Mutating a minibinder against a Butyrivibrio phosphoesterase

The target was a calcineurin-like phosphoesterase superfamily protein from an unclassified Butyrivibrio. Its site centred on a loop of hydrophobic and acidic residues, flanked by strands and a helix. The structures and outcomes here all came from computer modelling, and none was measured.

Target sequence: MNYYTSDLHFECQEIFDRTNRPFKDLDEMKDVIIRNINETVSPNDTLYILGDIACADYDPTIELKEMNCAKVLIKGNHDARWMHHRHFRHQFEEIHSIKAVRENDTKIVLCHYPLAEWDGYWKGYWHFYGHIHNSTEGASLIMSKIKRTVNVGVDVNEFKPKTAAELMNIRKD

Starting binder, 71 residues: GDDAEIYRFKNDNIELIVYLYDAKDYFDDDDIDEDYAIAIDEIEPTNLSDDELIDEFYRLKREVKREFRRR

Backbone model:
């Protein structure tokens, strides 16, 4: 089974404060997010992380190892530094900038950034994205006008990974 | 690794990213005929109303599509 999440931002105080994350501190946040993953995603399931795993200057390899599942990375702007590090790359089955997956008799285009235009929109395909956290302005406004687009970031998903069916149900038309 | 070319376009308020890729190799569906996507990186806080921002966004998006000569 595939699960989707993004924008974990481990060790990122700026994001923690700006998004008003409801934890005592960065350590509690990390513990809760990893626990949620391990309680939700089984070892035989796959977790798609749509980028921004940690602060750009923090290597999250230890945290990725603590997630007891197969993982696929869709790269975000905070992940680029670690692409040259073998121990980081080896945590993932696949790493992409953009990817399409088959789910629930449809296809989903995955990108860290919100797509305003993507392949298959006119065929009824979906798009999952992160990057904008819990913002309700700017890009969030644009995306609200585009059907079948879903924010999979932790900030709008109870800090839990979700299946495609759960995410599609959030955006019922 | 990266399987797409990436280009950035911006004006005073909006930054867009264009991904170029080979749709035939990218999807397992051979009747996808587009080979690019347009992403939103940033929309800066502005004094524009919601309707003005939407208009500005689609104006920029049309200009970006024209640059790639895909219609």
């Amino acid at each position: 089974m595939n699960y989707y999440t993004s924008d974990l931002h481990f060790e990122c105080q700026e994001i923690f404060d700006r998004t008003n994350r409801p934890f005592k501190d960065l350590d509690e946040m990390k513990d809760v997010i990893i626990r949620n993953i391990n309680e939700t995603v089984s070892p035989n399931d796959t977790l798609y992380i749509l980028g921004d795993i940690a602060c750009a200057d923090y290597d999250p390899t230890i945290e990725l190892k603590e997630m007891n599942c197969a993982k696929v990375l869709i790269k975000g702007n905070h992940d680029a530094r670690w692409m040259h590090h073998r121990h980081f790359r080896h945590q993932f089955e696949e790493i992409h900038s953009i990817k399409a997956v088959r789910e629930n008799d449809t296809k989903i285009v995955l990108c860290h950034y919100p797509l305003a235009e993507w392949d298959g929109y006119w065929k009824g395909y979906w798009h999952f994205y992160g990057h904008i956290h819990n913002s309700t302005e700017g890009a969030s406004l644009i995306m609200s006008k585009i059907k079948r687009t879903v924010n999979v970031g932790v900030d709008v998903n109870e800090f839990k990974p979700k299946t495609a069916a759960e995410l599609m149900n959030i955006r019922k038309d | 690794g990266d399987d797409a070319e990436i280009y950035r376009f911006k004006n005073d308020n909006i930054e867009l990213i264009v991904y170029l890729y080979d749709a035939k190799d990218y999807f397992d569906d051979d009747d996808i005929d587009e080979d690019y996507a347009i992403a939103i990186d940033e929309i800066e806080p502005t004094n524009l109303s919601d309707d003005e921002l939407i208009d500005e966004f689609y104006r920029l998006k049309r200009e970006v599509k024209r640059e790639f000569r895909r219609r």

Initially, the binder's third strand made backbone hydrogen bonds with target P114, A116 and E117, while its helix lay against target L141 and I142. Each round mutated the parent, meaning the best binder so far, and was compared with it.

1. I to Y at position 38 made predicted binding weaker, and the parent stayed. Both residues touched target E117 and kept the third strand's backbone bonds to A116 and E117. However, binder Y36 lost its hydrogen bond to E117, so the larger ring may have disturbed its neighbours.

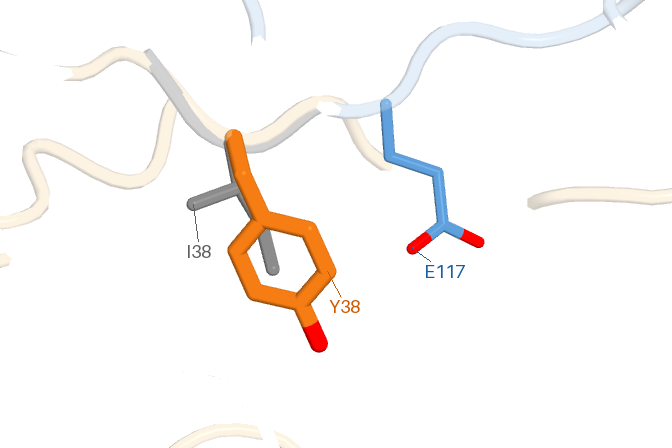
I to Y at position 38, with the old side chain gray, the new one orange and target E117 blue. The close-ups each come from a single predicted structure, whose polar contacts are dashed; only those that persist from model to model count as bonds in the text.

2. E to K at position 34 gave a better predicted binder, which became the parent. In this binder loop, glutamate had sat near two like charges, target E117 and D119. Lysine formed a salt bridge with E117, touched target W118 and made a backbone hydrogen bond to D119. Replacing repulsion with attraction probably explained the gain.

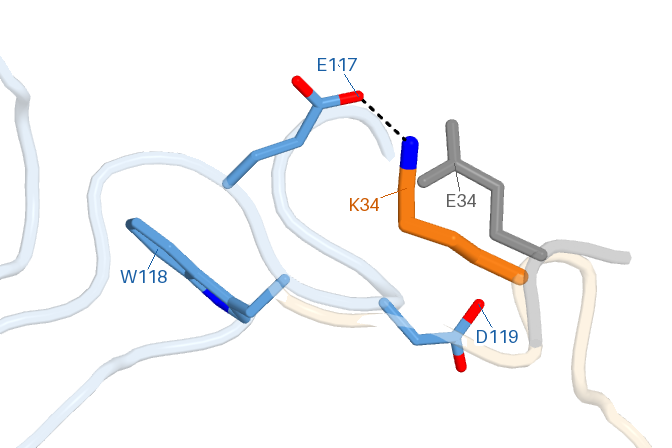
E to K at position 34, beside target E117, W118 and D119.

3. Y to L at position 19 with Y to H at position 26 left predicted binding about the same, and neither was kept. On the second strand, leucine only grazed target C111, where tyrosine had rested. The loop histidine preserved contacts with target I98 and A100 and added a hydrogen bond to H96. A loss and a gain may have cancelled.

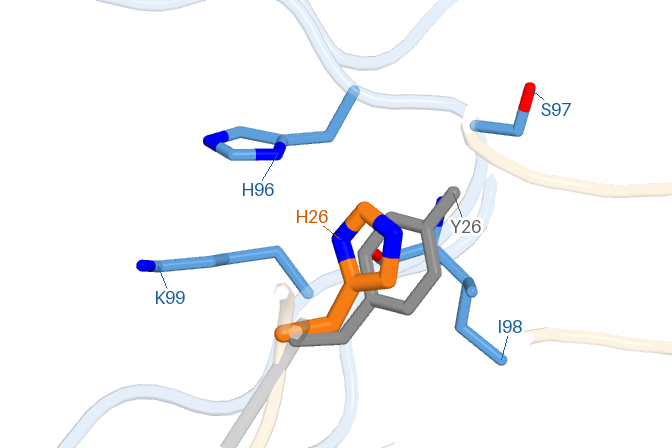
Y to H at position 26, with target H96, S97, I98 and K99.

4. I to H at position 32 made no real difference to predicted binding, so the parent stood. Either side chain only brushed target D119 and K123, suggesting that little depended on this loop residue.

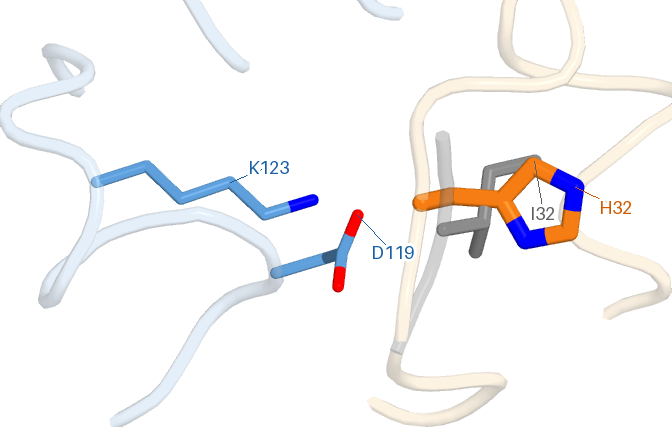
I to H at position 32, near target D119 and K123.

5. With D to N at position 25 and L to Y at position 60, predicted binding was stronger, and both were carried forward. The loop asparagine made a faint new contact with target K99, while helix position 60 had no lasting target contact before or after. Binder Y19 also gained contact with target I98. These small shifts did not clearly explain the gain, and neither mutation was tested alone.

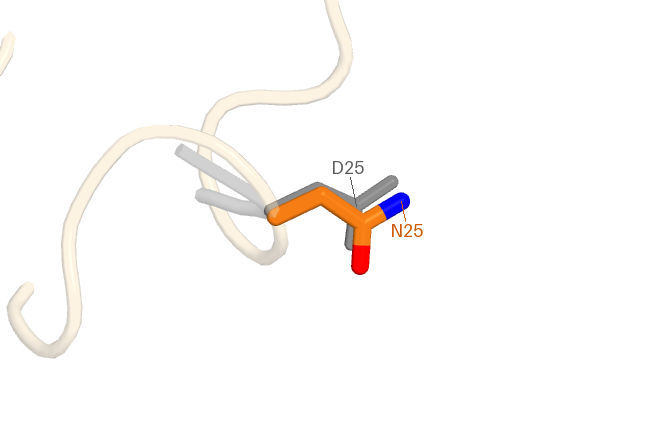
D to N at position 25, with no target residue near enough to draw.

6. Y to T at position 19 plus A to Y at position 39 produced a far poorer predicted binder, which was dropped. Threonine gave up the contacts with target I98 and C111. On the third strand, the new tyrosine reached target C111 and L115 as well as Y113, but binder I17 and D41 lost their packing against Y113. Crowding at 39, the missing ring at 19, or both could have been responsible.

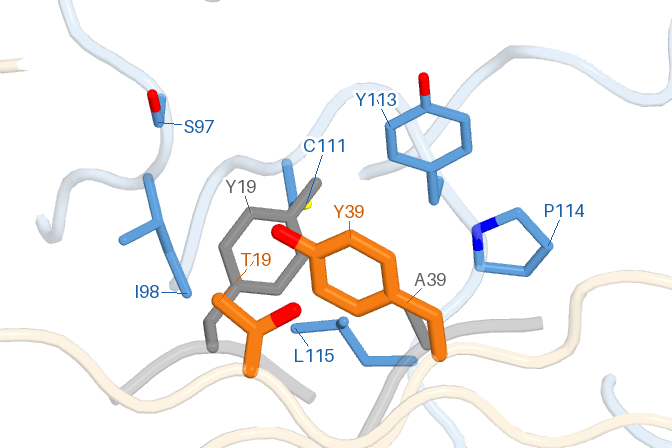
A to Y at position 39 and Y to T at position 19, with target residues including I98, C111, Y113 and L115.

7. K to M at position 34 and I to K at position 38 made predicted binding far weaker, and both were discarded. The binder could not be placed reliably, so its new contacts were unknown. Methionine removed the charge that had paired with target E117, and lysine favours strands less than isoleucine does. Either might have mattered.

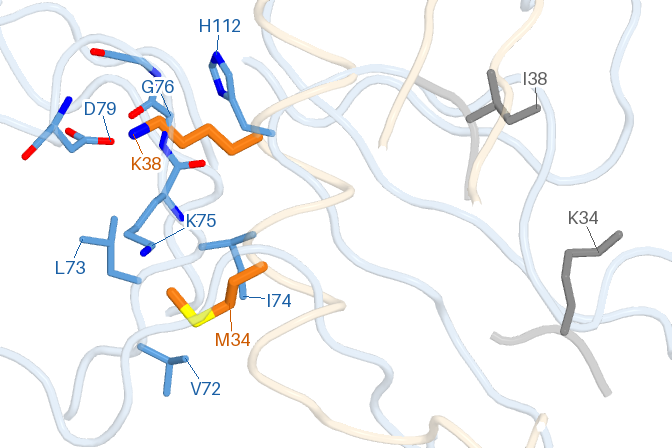
K to M at position 34 and I to K at position 38, overlaid on the parent's pose, with target residues including K75, N77, D79 and H112.

8. After A to H at position 37 and F to Y at position 57, predicted binding was much weaker, and the parent remained. The strand alanine had nestled against target L115 and W118, whereas histidine touched D119 instead. On the helix, tyrosine kept phenylalanine's contacts with target A116 and I142. The space at 37 may have been too tight, although the added hydroxyl at 57 could also have hurt.

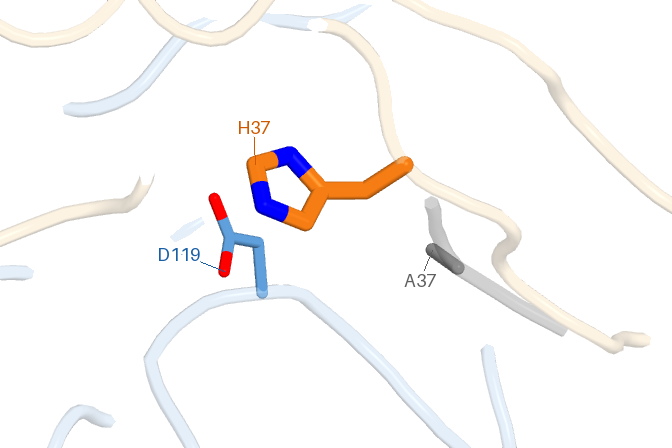
A to H at position 37 near target D119, with the parent overlaid on the new pose.

9. A to W at position 37, paired with I to A at position 40, gave a much poorer predicted binder and was not kept. Tryptophan reached additional target residues, I98, V109 and D119. Alanine at 40 retained the backbone bond to target P114 but lost isoleucine's packing against A116, A139 and I142. That lost hydrophobic contact was a plausible cause, as was bulk at 37.

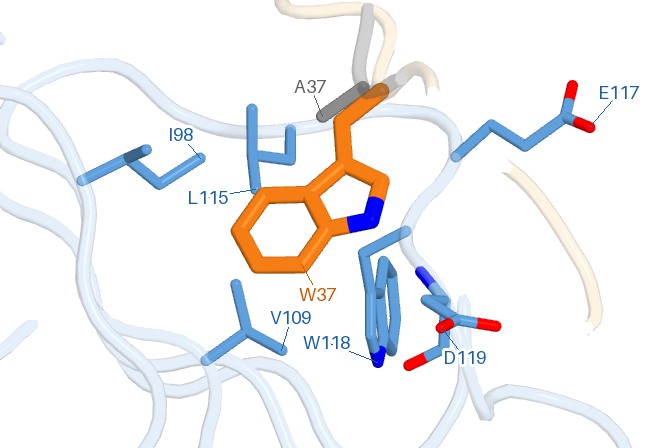
A to W at position 37, among target I98, V109, L115, E117, W118 and D119.

10. A to L at position 23 and K to V at position 61 made predicted binding stronger, giving a new parent. The loop leucine lightly touched target I98 and D119, where alanine had made no stable contact. On the helix, valine gave up lysine's salt bridge and only skimmed target E117. Binder Y19 shifted onto target Y113, and binder Y21 gained target C111. This repacking may have helped, but the contacts did not establish which mutation mattered.

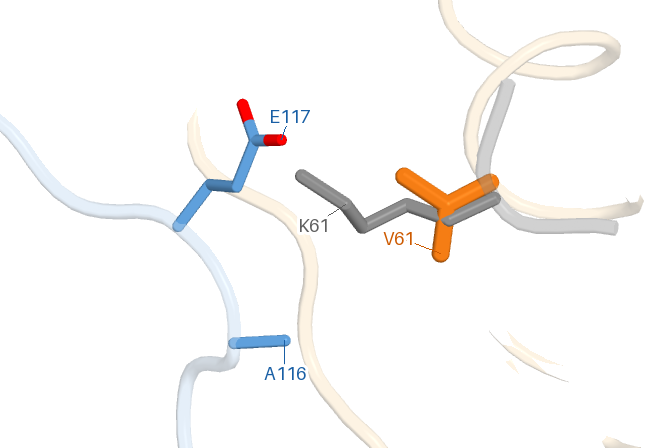
K to V at position 61, beside target A116 and E117.

11. The variant with K to H at position 34 and I to V at position 40 was a poorer predicted binder and was set aside. Histidine reached target Y121 and W122 but lost the salt bridge to E117. Valine still met target A139 but fell short of A116 and I142. Less positive charge and a shorter hydrophobic side chain were both plausible costs.

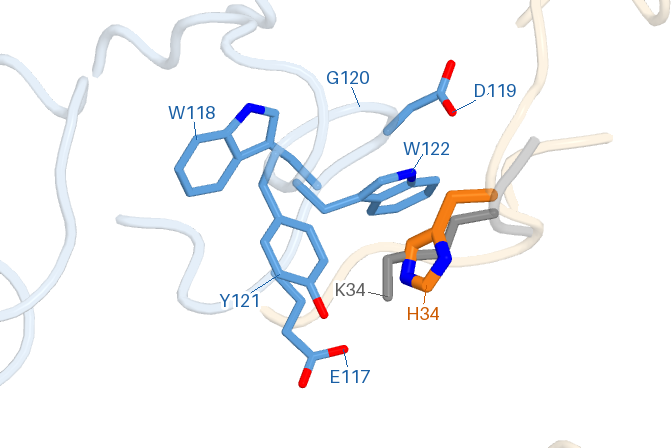
K to H at position 34, with target E117 through W122.

12. Predicted binding was essentially unchanged by I to L at position 32 with I to V at position 54, and the parent stayed. Leucine still lay against target D119, and valine on the helix still met target L141, I142 and K145. These conservative mutations apparently covered much the same surface.

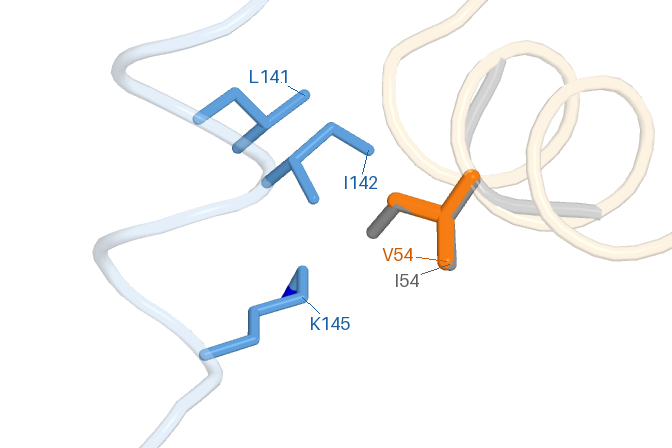
I to V at position 54, against target L141, I142 and K145.

13. I to R at position 40 with D to S at position 41 left predicted binding far weaker, and neither was retained. The model found no dependable arrangement for the complex. In the parent's pose, arginine would have brought charge into a hydrophobic patch, while serine might not have reproduced aspartate's contacts with target Y113 and H131.

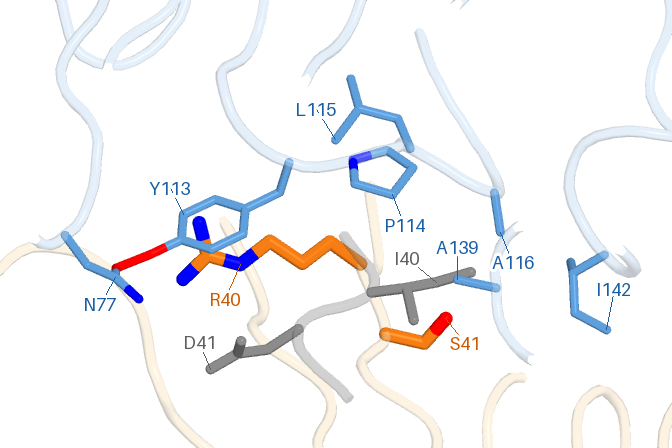
I to R at position 40 and D to S at position 41, overlaid on the parent's pose, with target residues including Y113, P114, A116, A139 and I142.

14. L to Y at position 23 and I to T at position 38 yielded a poorer predicted binder, so the parent was kept. Tyrosine lost leucine's light target contacts, and binder Y21 left target C111. Threonine kept the strand's backbone bonds and even added a hydrogen bond to target E117. As in round 1, preserving those backbone bonds was not enough, though here either mutation could have caused the decline.

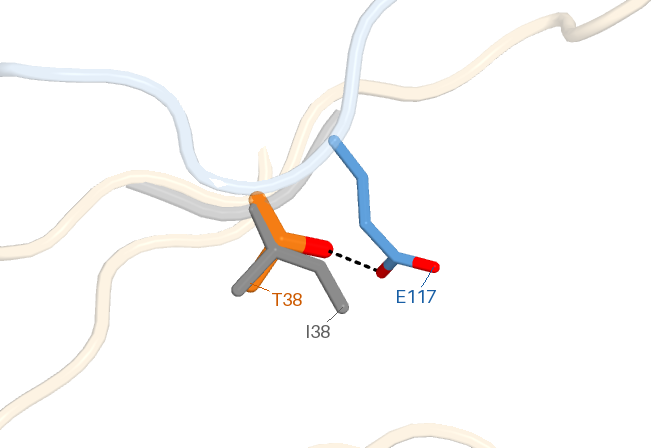
I to T at position 38, next to target E117.

15. I to V at position 43 plus Y to Q at position 58 gave a comparable predicted binder, which did not replace the parent. The strand valine kept contact with target G138 and A139 and added I142. On the helix, glutamine lost only tyrosine's marginal contacts with target I142 and I146, which probably contributed little.

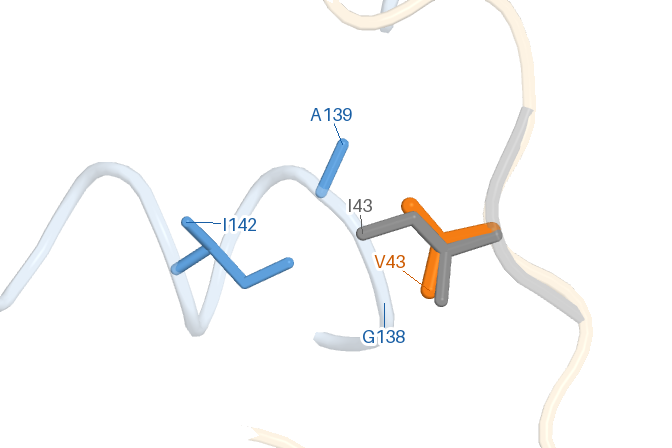
I to V at position 43, with target G138, A139 and I142.

The best design was the parent from round 10, a far better predicted binder than the start, with a confidently modelled interface. It carried A to L at position 23, D to N at position 25, E to K at position 34, L to Y at position 60 and K to V at position 61.

Final sequence: GDDAEIYRFKNDNIELIVYLYDLKNYFDDDDIDKDYAIAIDEIEPTNLSDDELIDEFYRYVREVKREFRRR

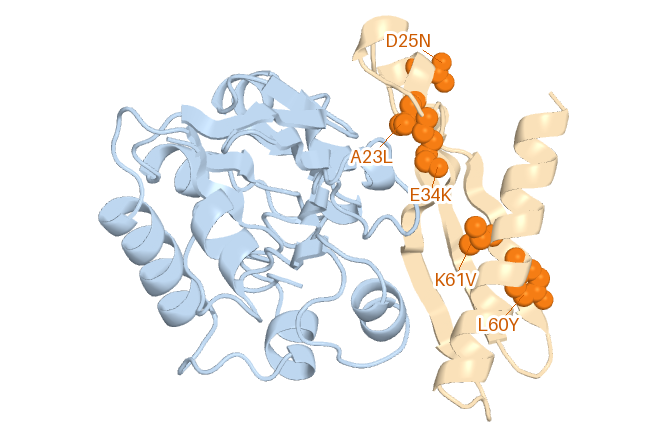
The final complex, with the target pale blue, the binder pale orange and side chains that differ from the start as orange spheres.

Overall, the predictions favoured a binder strand paired through positions 38 and 40 with the backbone of target P114, A116 and E117. The best version had isoleucine at both, with I40 reaching target A116, A139 and I142. It also had small alanines at 37 and 39, and D41 hydrogen bonded to target H131. Binder aromatics at 19, 21, 26 and 27 covered the area around target I98, C111 and Y113, while binder I54 and F57 met the target's helix.

The clearest single preference was lysine over glutamate at binder position 34, facing the acidic target E117 and D119. Binder positions 32, 43, 54 and 58 tolerated the mutations tried. The predictions argued against replacing I38, enlarging 37 or 39, shortening or charging 40, and losing the positive charge at 34, although much of that evidence came from paired mutations.